A minibinder against a DUF1330 domain-containing protein

Target, a DUF1330 domain-containing protein from Pseudomonadota: MSVIAIVNIEISDIEKYVESGYVEHAGSTVTQYGGTYLVRAGNTVVIEGDPKPARVILIEFDSMENFNKWYDSNEYAPWKKVRHRLAKNDMFVVEALSKEDSNLIASANDA

Starting minibinder, 64 residues: SMEKFIILVTKKKPGQTEAEIYSVPNRKAVVIEAKDLEEAKEKAVKKVKKEYGVDEVADVTEAY

This is the structural model for those sequences.
């Protein structure tokens, strides 16, 4: 079952963050482990409530196992440390419906 | 109003193979102030071409 990592990243010193090399290196580790970016800091509009989105990222992996392999990988580890040092991060992972299951549920709502 | 964007530019130099073009050394991240993403991408391409002396880029995308 595919999963979606949902990330909100707040960067206080954007020049230092970019100078770290994170932006040039981190994305290839995601694709190396089969991750697909669905949203990459795209425009965010608050419709209701009081959420505080900054830079929002959604990454799909084929499974929680593949997400964990990436997140704990030797390839990502140095860049994970950079991101933790230079940004405030909120991250959680949810299970995604398949496209087929989503279509079948549209009229039934399984709650 | 102006916003700060992080843009990732992939440089392209004469004689590079496709694998060399899409390698990490050709990727350069820049911070751009612009009114929107389209303007940010245009500014980023110009900045990277000038700074690194390249005539072509292979890709330009918003990044984080």
């Amino acid at each position: 079952m595919s999963v979606i990592a949902i990330v909100n990243i707040e960067i206080s010193d954007i020049e230092k963050y970019v100078e770290s090399g994170y932006v040039e290196h981190a994305g290839s580790t995601v694709t190396q482990y089969g991750g697909t970016y669905l949203v990459r800091a795209g425009n965010t509009v608050v419709i209701e409530g009081d959420p505080k989105p900054a830079r929002v990222i959604l990454i799909e992996f084929d499974s929680m196992e593949n997400f964990n392999k990436w997140y704990d990988s030797n390839e990502y580890a140095p860049w994970k440390k950079v991101r933790h040092r230079l940004a405030k991060n909120d991250m959680f992972v949810v299970e995604a419906l398949s496209k087929e299951d989503s279509n079948l549920i549209a009229s039934a709502n399984d709650a | 109003s102006m916003e700060k964007f992080i843009i990732l530019v992939t440089k392209k130099k004469p004689g590079q193979t496709e694998a060399e073009i899409y390698s990490v050394p050709n990727r350069k991240a820049v911070v751009i102030e612009a009114k929107d993403l389209e303007e940010a991408k245009e500014k980023a391409v110009k900045k990277v071409k000038k700074e690194y002396g390249v005539d072509e880029v292979a890709d330009v995308t918003e990044a984080y």

The site on the target combined a helical stretch, running from I14 to S28, with strand residues R40, R55 and I57 and loop residues I11, A41 and G42. It offered hydrophobic side chains such as I14, V18 and V23, the acids E15 and E24, and the positive charge of the arginines. All structures and binding effects described here were predicted by computation, and none was measured in a laboratory.

In the starting design, the binder's first strand placed K4, I6 and L8 against the target's helical stretch. Its second strand added A29 and V31, and loop residue V24 rested on target H25. Near the binder's C terminus, E62 met target A41, while Y64 lay among target I9, Y22, Y37, R40 and I57 and made hydrogen bonds to target Y17 and Y37. Each mutant was made from the running best and compared with it, and mutations always refer to binder positions.

Mutant 1. With A29→L, the design was predicted to bind far worse. The alanine, in the binder's second strand, had packed against target V23 and E24 and formed a backbone hydrogen bond to E24. With leucine there, the complex could not be modelled with confidence. A backbone hydrogen bond requires close approach, and the larger side chain probably held the chains apart. Alanine was retained.

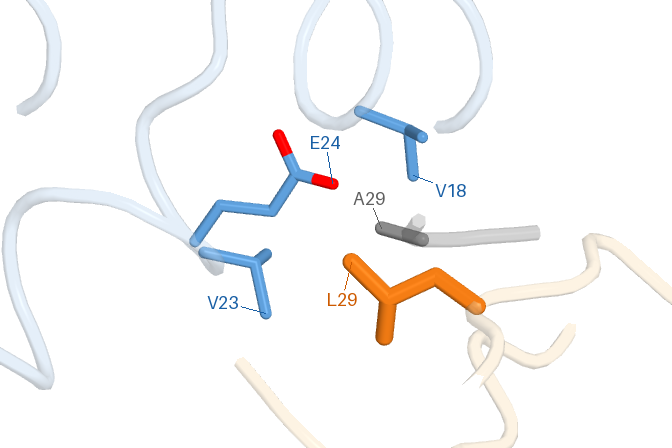
Close-up of binder A29→L beside target V18, V23 and E24, with the old side chain in gray, the new one in orange and target residues in blue. Dashes in these pictures mark polar contacts in a single prediction; some don't hold up in repeat predictions, and the text doesn't count them.

Mutant 2. P25→E came out ahead in the prediction and became the running best. Neither residue made a lasting contact with the target from this loop position. Elsewhere, binder A63 gained packing against target R40, and binder Y64 moved from target I9 and Y22 toward R55, which binder I6 no longer touched. Removing proline's backbone constraint may have let the binder settle differently, but no direct contact explained the gain.

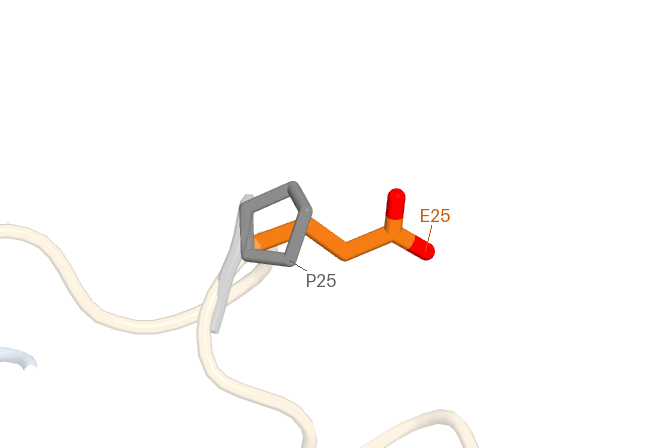
Close-up of binder P25→E, with no target residue near enough to be drawn.

Mutant 3. The pair I6→W and E62→Q was expected to be a much weaker binder and was dropped. In the running best, binder I6 had filled a hydrophobic patch of target I14, Y17, V18 and V23, while binder E62, in the third strand, formed a salt bridge with target R55. The mutant had no reliable bound arrangement. Tryptophan may have been too bulky for the patch, and glutamine lacks the charge for a salt bridge, but the two effects could not be separated.

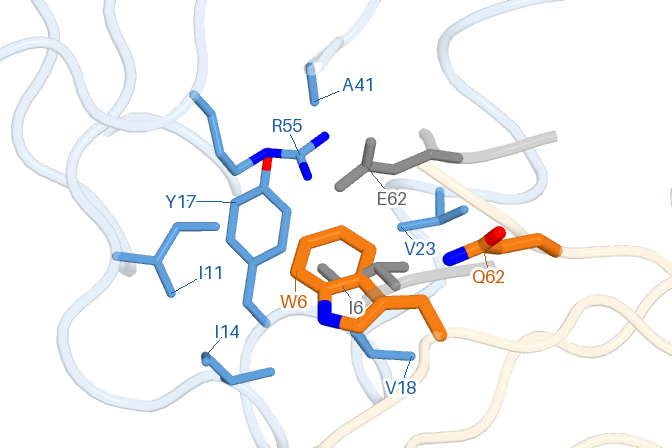
Close-up of binder I6→W and E62→Q with target I11, I14, Y17, V18, V23, A41 and R55.

Mutant 4. The modelled interface deteriorated with V24→K. The binder's valine had packed against target H25, whereas the lysine only grazed target E24 and H25. A compact hydrophobic group seemed to suit the histidine ring better than a long, flexible, charged one, and the nearby target acid yielded no salt bridge in compensation. Valine stayed.

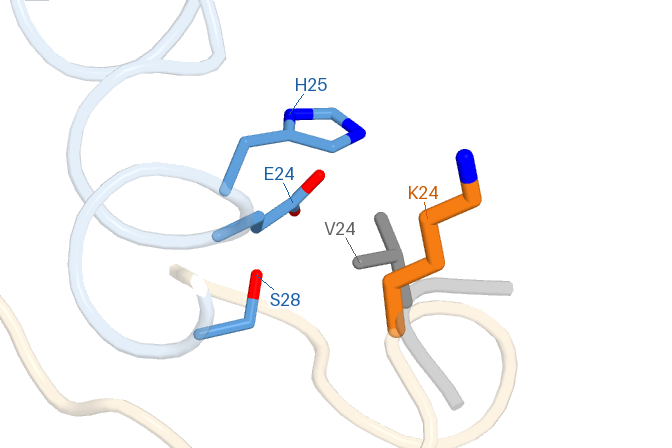
Close-up of binder V24→K near target E24, H25 and S28.

Mutant 5. Together, L8→I and V24→E came out behind in the prediction, and neither was kept. Leucine in the binder's first strand had reached both target V23 and E24, but isoleucine reached only V23. The new glutamate exchanged valine's packing on target H25 for hydrogen bonds to H25 and S28, and binder R27 also gained a hydrogen bond to target S28. These polar contacts evidently did not offset the lost packing, perhaps because exposed hydrogen bonds compete with water. The loss could not be assigned to either mutation alone.

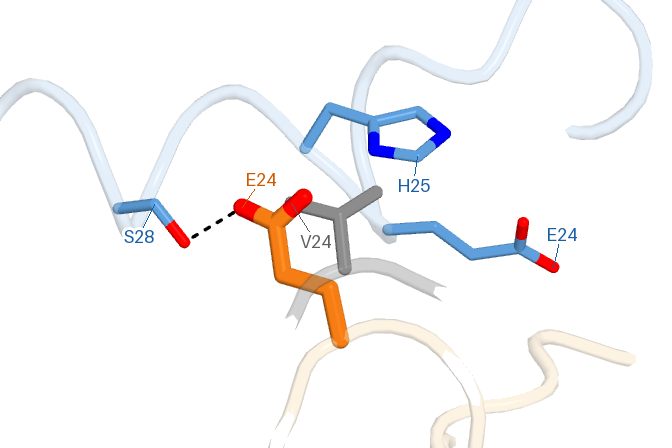
Close-up of binder V24→E with target E24, H25 and S28.

Mutant 6. The combination of I6→V and R27→K was predicted to bind better, and both were carried forward. Valine, one carbon smaller than isoleucine, kept the contacts with target I14, V18 and V23 but gave up Y17. In the binder's second strand, arginine had only brushed target E24 and S28, whereas lysine packed against E24. Target I14 also changed partners, losing binder K4 and gaining binder Y64. The smaller side chains may have allowed a closer fit, although the credit belonged to the pair.

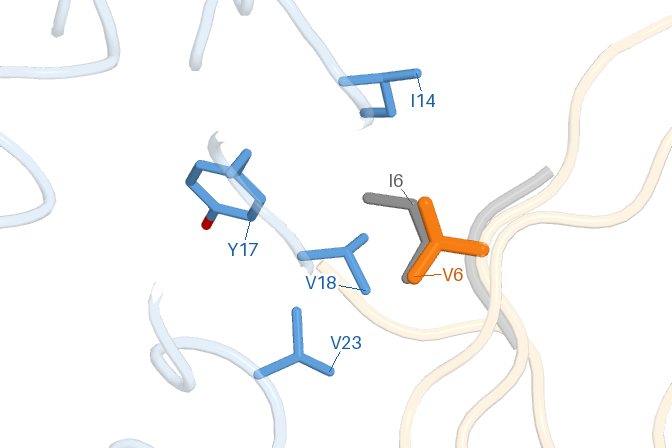
Close-up of binder I6→V against target I14, Y17, V18 and V23.

Mutant 7. D55→E left the predicted binding essentially unchanged. This binder loop position had no persistent contact with the target before or after. Lengthening the acid by one methylene preserved its charge and brought no new partner within reach, so the running best kept aspartate.

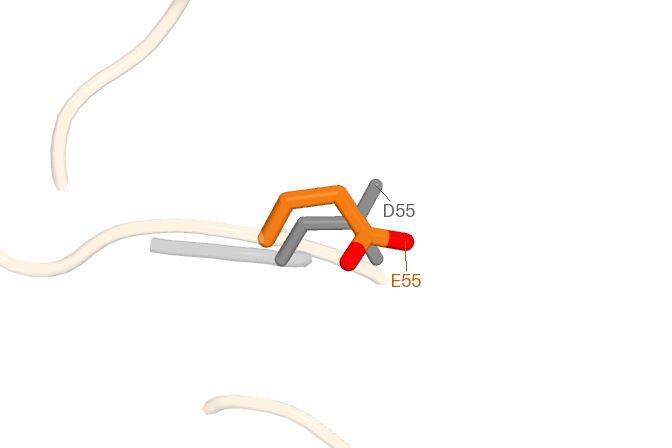
Close-up of binder D55→E, with no target residue close enough to appear.

Mutant 8. V6→I with A29→V fell far behind in the prediction and was discarded. Binder V6 had packed on target I14, V18 and V23, and binder A29 had sat against target V23 and E24 with its backbone hydrogen bond. No trustworthy complex emerged for the mutant. Isoleucine at position 6 had been accommodated in earlier designs, while enlarging A29 had been costly in mutant 1. Suspicion therefore fell on the branched valine at position 29, though it was not tested alone.

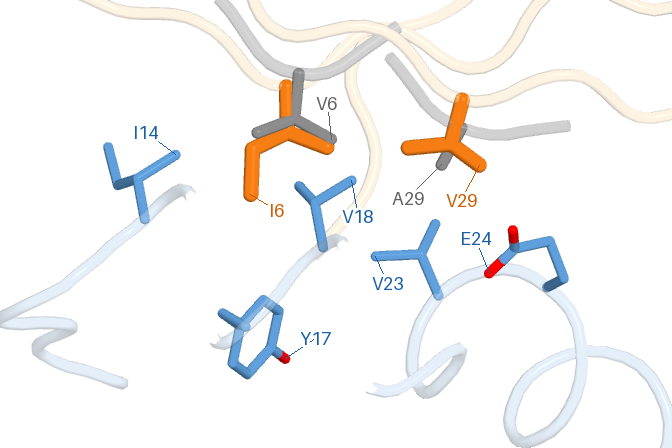
Close-up of binder V6→I and A29→V with target I14, Y17, V18, V23 and E24.

Mutant 9. The modelled interface neither improved nor deteriorated appreciably with V30→I. Both residues made only glancing contact with target V18. Side chains alternate between the faces of a strand, so this one, between binder A29 and V31, probably pointed mostly away from the target. The mutation was not adopted.

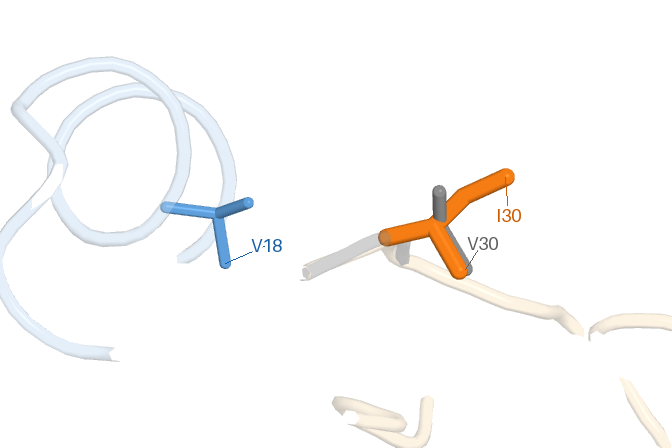
Close-up of binder V30→I near target V18.

Mutant 10. E62→N was expected to reduce affinity sharply. In the running best, the glutamate only skimmed target R40, A41 and G42, and the asparagine did the same. The differences lay elsewhere: binder L8 lost target V23, binder A63 lost target R40, and binder Y64 packed against target Y17 in place of its backbone hydrogen bond to that residue. The local contacts did not account for so large a loss. An acid near target R40 and R55 may have helped position the binder through longer-range attraction, which would also fit mutant 3. Glutamate was retained.

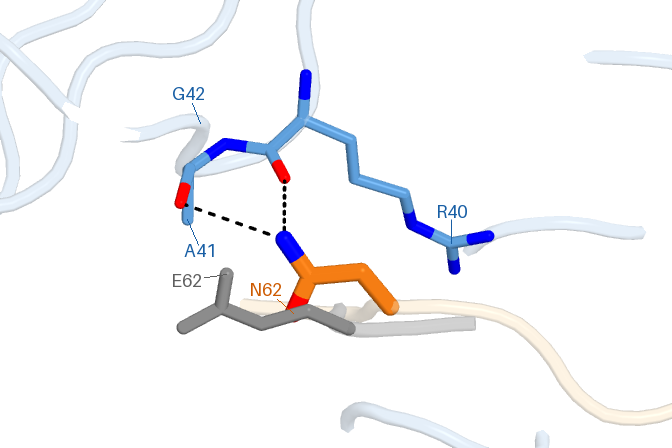
Close-up of binder E62→N beside target R40, A41 and G42.

Mutant 11. With K11→I, the design was expected to be a stronger binder, and it became the running best. Neither side chain at this position in the binder's first strand engaged the target consistently, so the contacts offered no explanation. Isoleucine branches at its beta carbon and favors strand conformations, and it may have steadied the strand that carried binder V6 and L8.

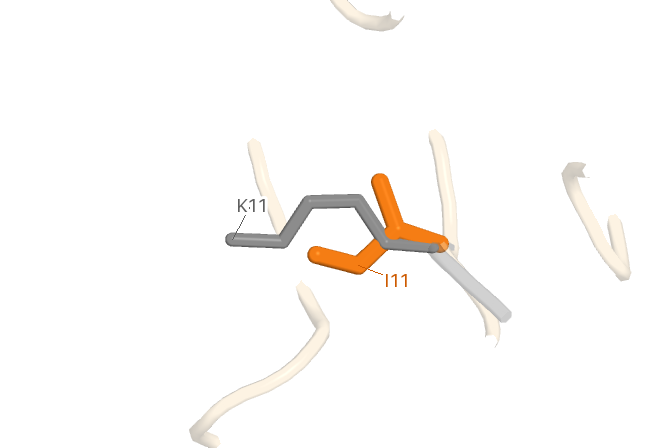
Close-up of binder K11→I, with no target residue near enough to be shown.

Mutant 12. E51→K came out about level in the prediction and was not kept. The position lay in the binder's second helix, and neither residue held a contact with the target. Even a reversal of charge appeared to matter little in this part of the binder.

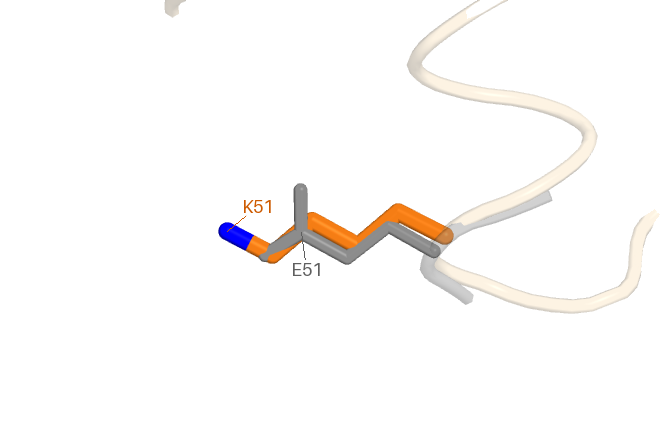
Close-up of binder E51→K, with no target residue within drawing range.

Mutant 13. D55→E, tried again now that the binder carried I11, once more made no real difference to the predicted binding. Both acids remained without a steady partner on the target, in agreement with mutant 7, and aspartate stayed.

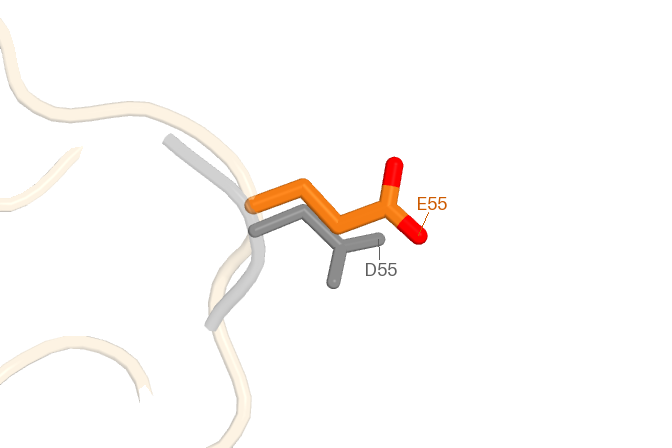
Close-up of binder D55→E, where no target residue lies close enough to be drawn.

Mutant 14. The Y64→F mutant was predicted to bind worse. The binder's terminal tyrosine had packed among target I11, I14, A41 and R55 and made a backbone hydrogen bond to target Y17. Phenylalanine preserved that packing and extended it to Y17, but the backbone hydrogen bond went to target R40 instead. Since the residues differ only by a hydroxyl, that group probably helped orient the terminus in these partly polar surroundings. Tyrosine was retained.

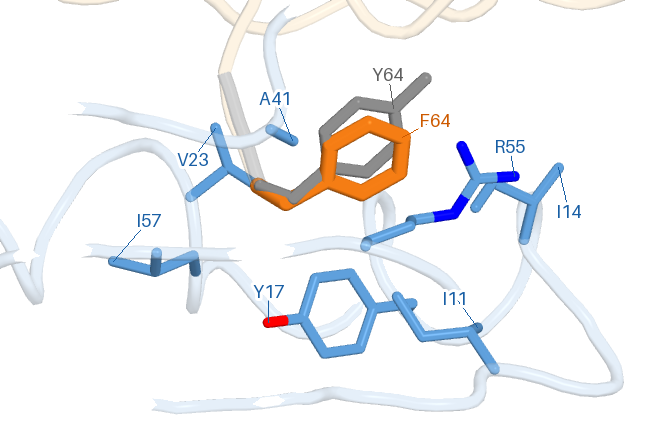
Close-up of binder Y64→F among target I11, I14, Y17, V23, A41, R55 and I57.

Mutant 15. K27→R with A29→D was expected to be a far weaker binder and was set aside. Both original residues had packed against target E24, with binder A29 also contacting target V23 and supplying the backbone hydrogen bond. The mutant could not be placed on the target with any certainty. Arginine had been tolerated at position 27 before, making aspartate the likelier cause, although it was not isolated. It would have added bulk at a tight spot and put a negative charge between a hydrophobic target residue and an acidic one.

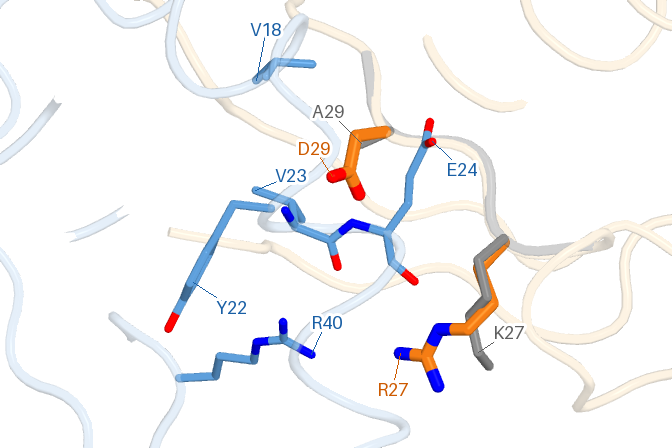
Close-up of binder K27→R and A29→D, laid onto the earlier design's pose, with target V18, Y22, V23, E24 and R40.

Mutant 16. L8→I, this time alone, was expected to reduce affinity. As in mutant 5, isoleucine kept target V23 but lost E24. Binder K27 also lost its packing on target E24, and binder K4 lost a salt bridge that it made with target E15 in the running best. Leucine branches farther from the backbone than its isomer, and that shape seemed better able to span both target residues. This mutation might thus have accounted for some or all of the decline in mutant 5. Leucine stayed.

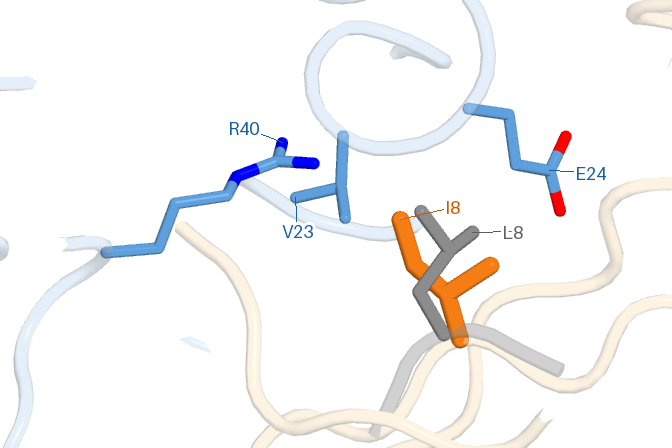
Close-up of binder L8→I with target V23, E24 and R40.

Mutant 17. With A63→F, the modelled interface deteriorated. Alanine, next to the binder's terminal residue, had packed only against target R40, whereas phenylalanine also reached target V23, G27 and Y37. The contacts did not explain the decline, though accommodating the ring may have strained the neighboring E62 and Y64 of the binder. Touching more of the target did not amount to a better fit, and alanine was kept.

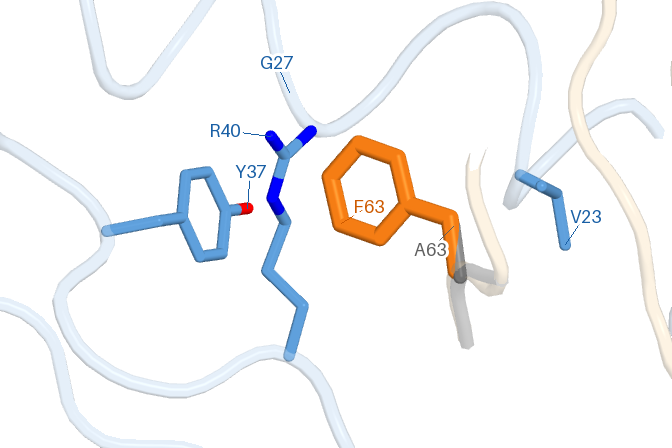
Close-up of binder A63→F with target V23, G27, Y37 and R40.

The best design overall was mutant 11, which carried I6→V, K11→I, P25→E and R27→K. It was predicted to bind far better than the starting design, and its interface was modelled with confidence.

Final sequence: SMEKFVILVTIKKPGQTEAEIYSVENKKAVVIEAKDLEEAKEKAVKKVKKEYGVDEVADVTEAY

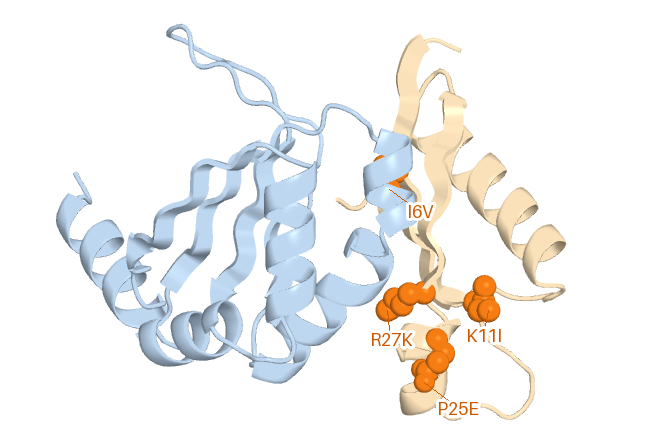
The whole final complex, with the target in pale blue, the binder in pale orange and the side chains that differ from the start as orange spheres.

For this target, the predictions favored compact hydrophobic side chains against the helical stretch. Binder V6 and V31 covered target I14 and V18, with V6 also reaching V23. Leucine at binder position 8 spanned target V23 and E24, and valine at position 24 rested on target H25. Alanine at position 29 appeared to permit the close approach needed for the backbone hydrogen bond to target E24. Lysines flanked this core, with binder K4 forming a salt bridge to target E15 and binder K27, introduced together with V6, packing on target E24.

Near the target's arginines, the predictions favored an acid at binder position 62, a small residue at 63 and tyrosine at 64. Away from the contact surface, they favored isoleucine at 11 and glutamate at 25, for reasons that remained uncertain, and were indifferent to the mutations tried at 30, 51 and 55. The clearest things to avoid were anything larger than alanine at binder position 29 and the loss of the acid at 62. The predictions also disfavored isoleucine at 8, phenylalanine at 63 or 64, and lysine at 24, with glutamate at 24 and tryptophan at 6 suspect only from paired mutations.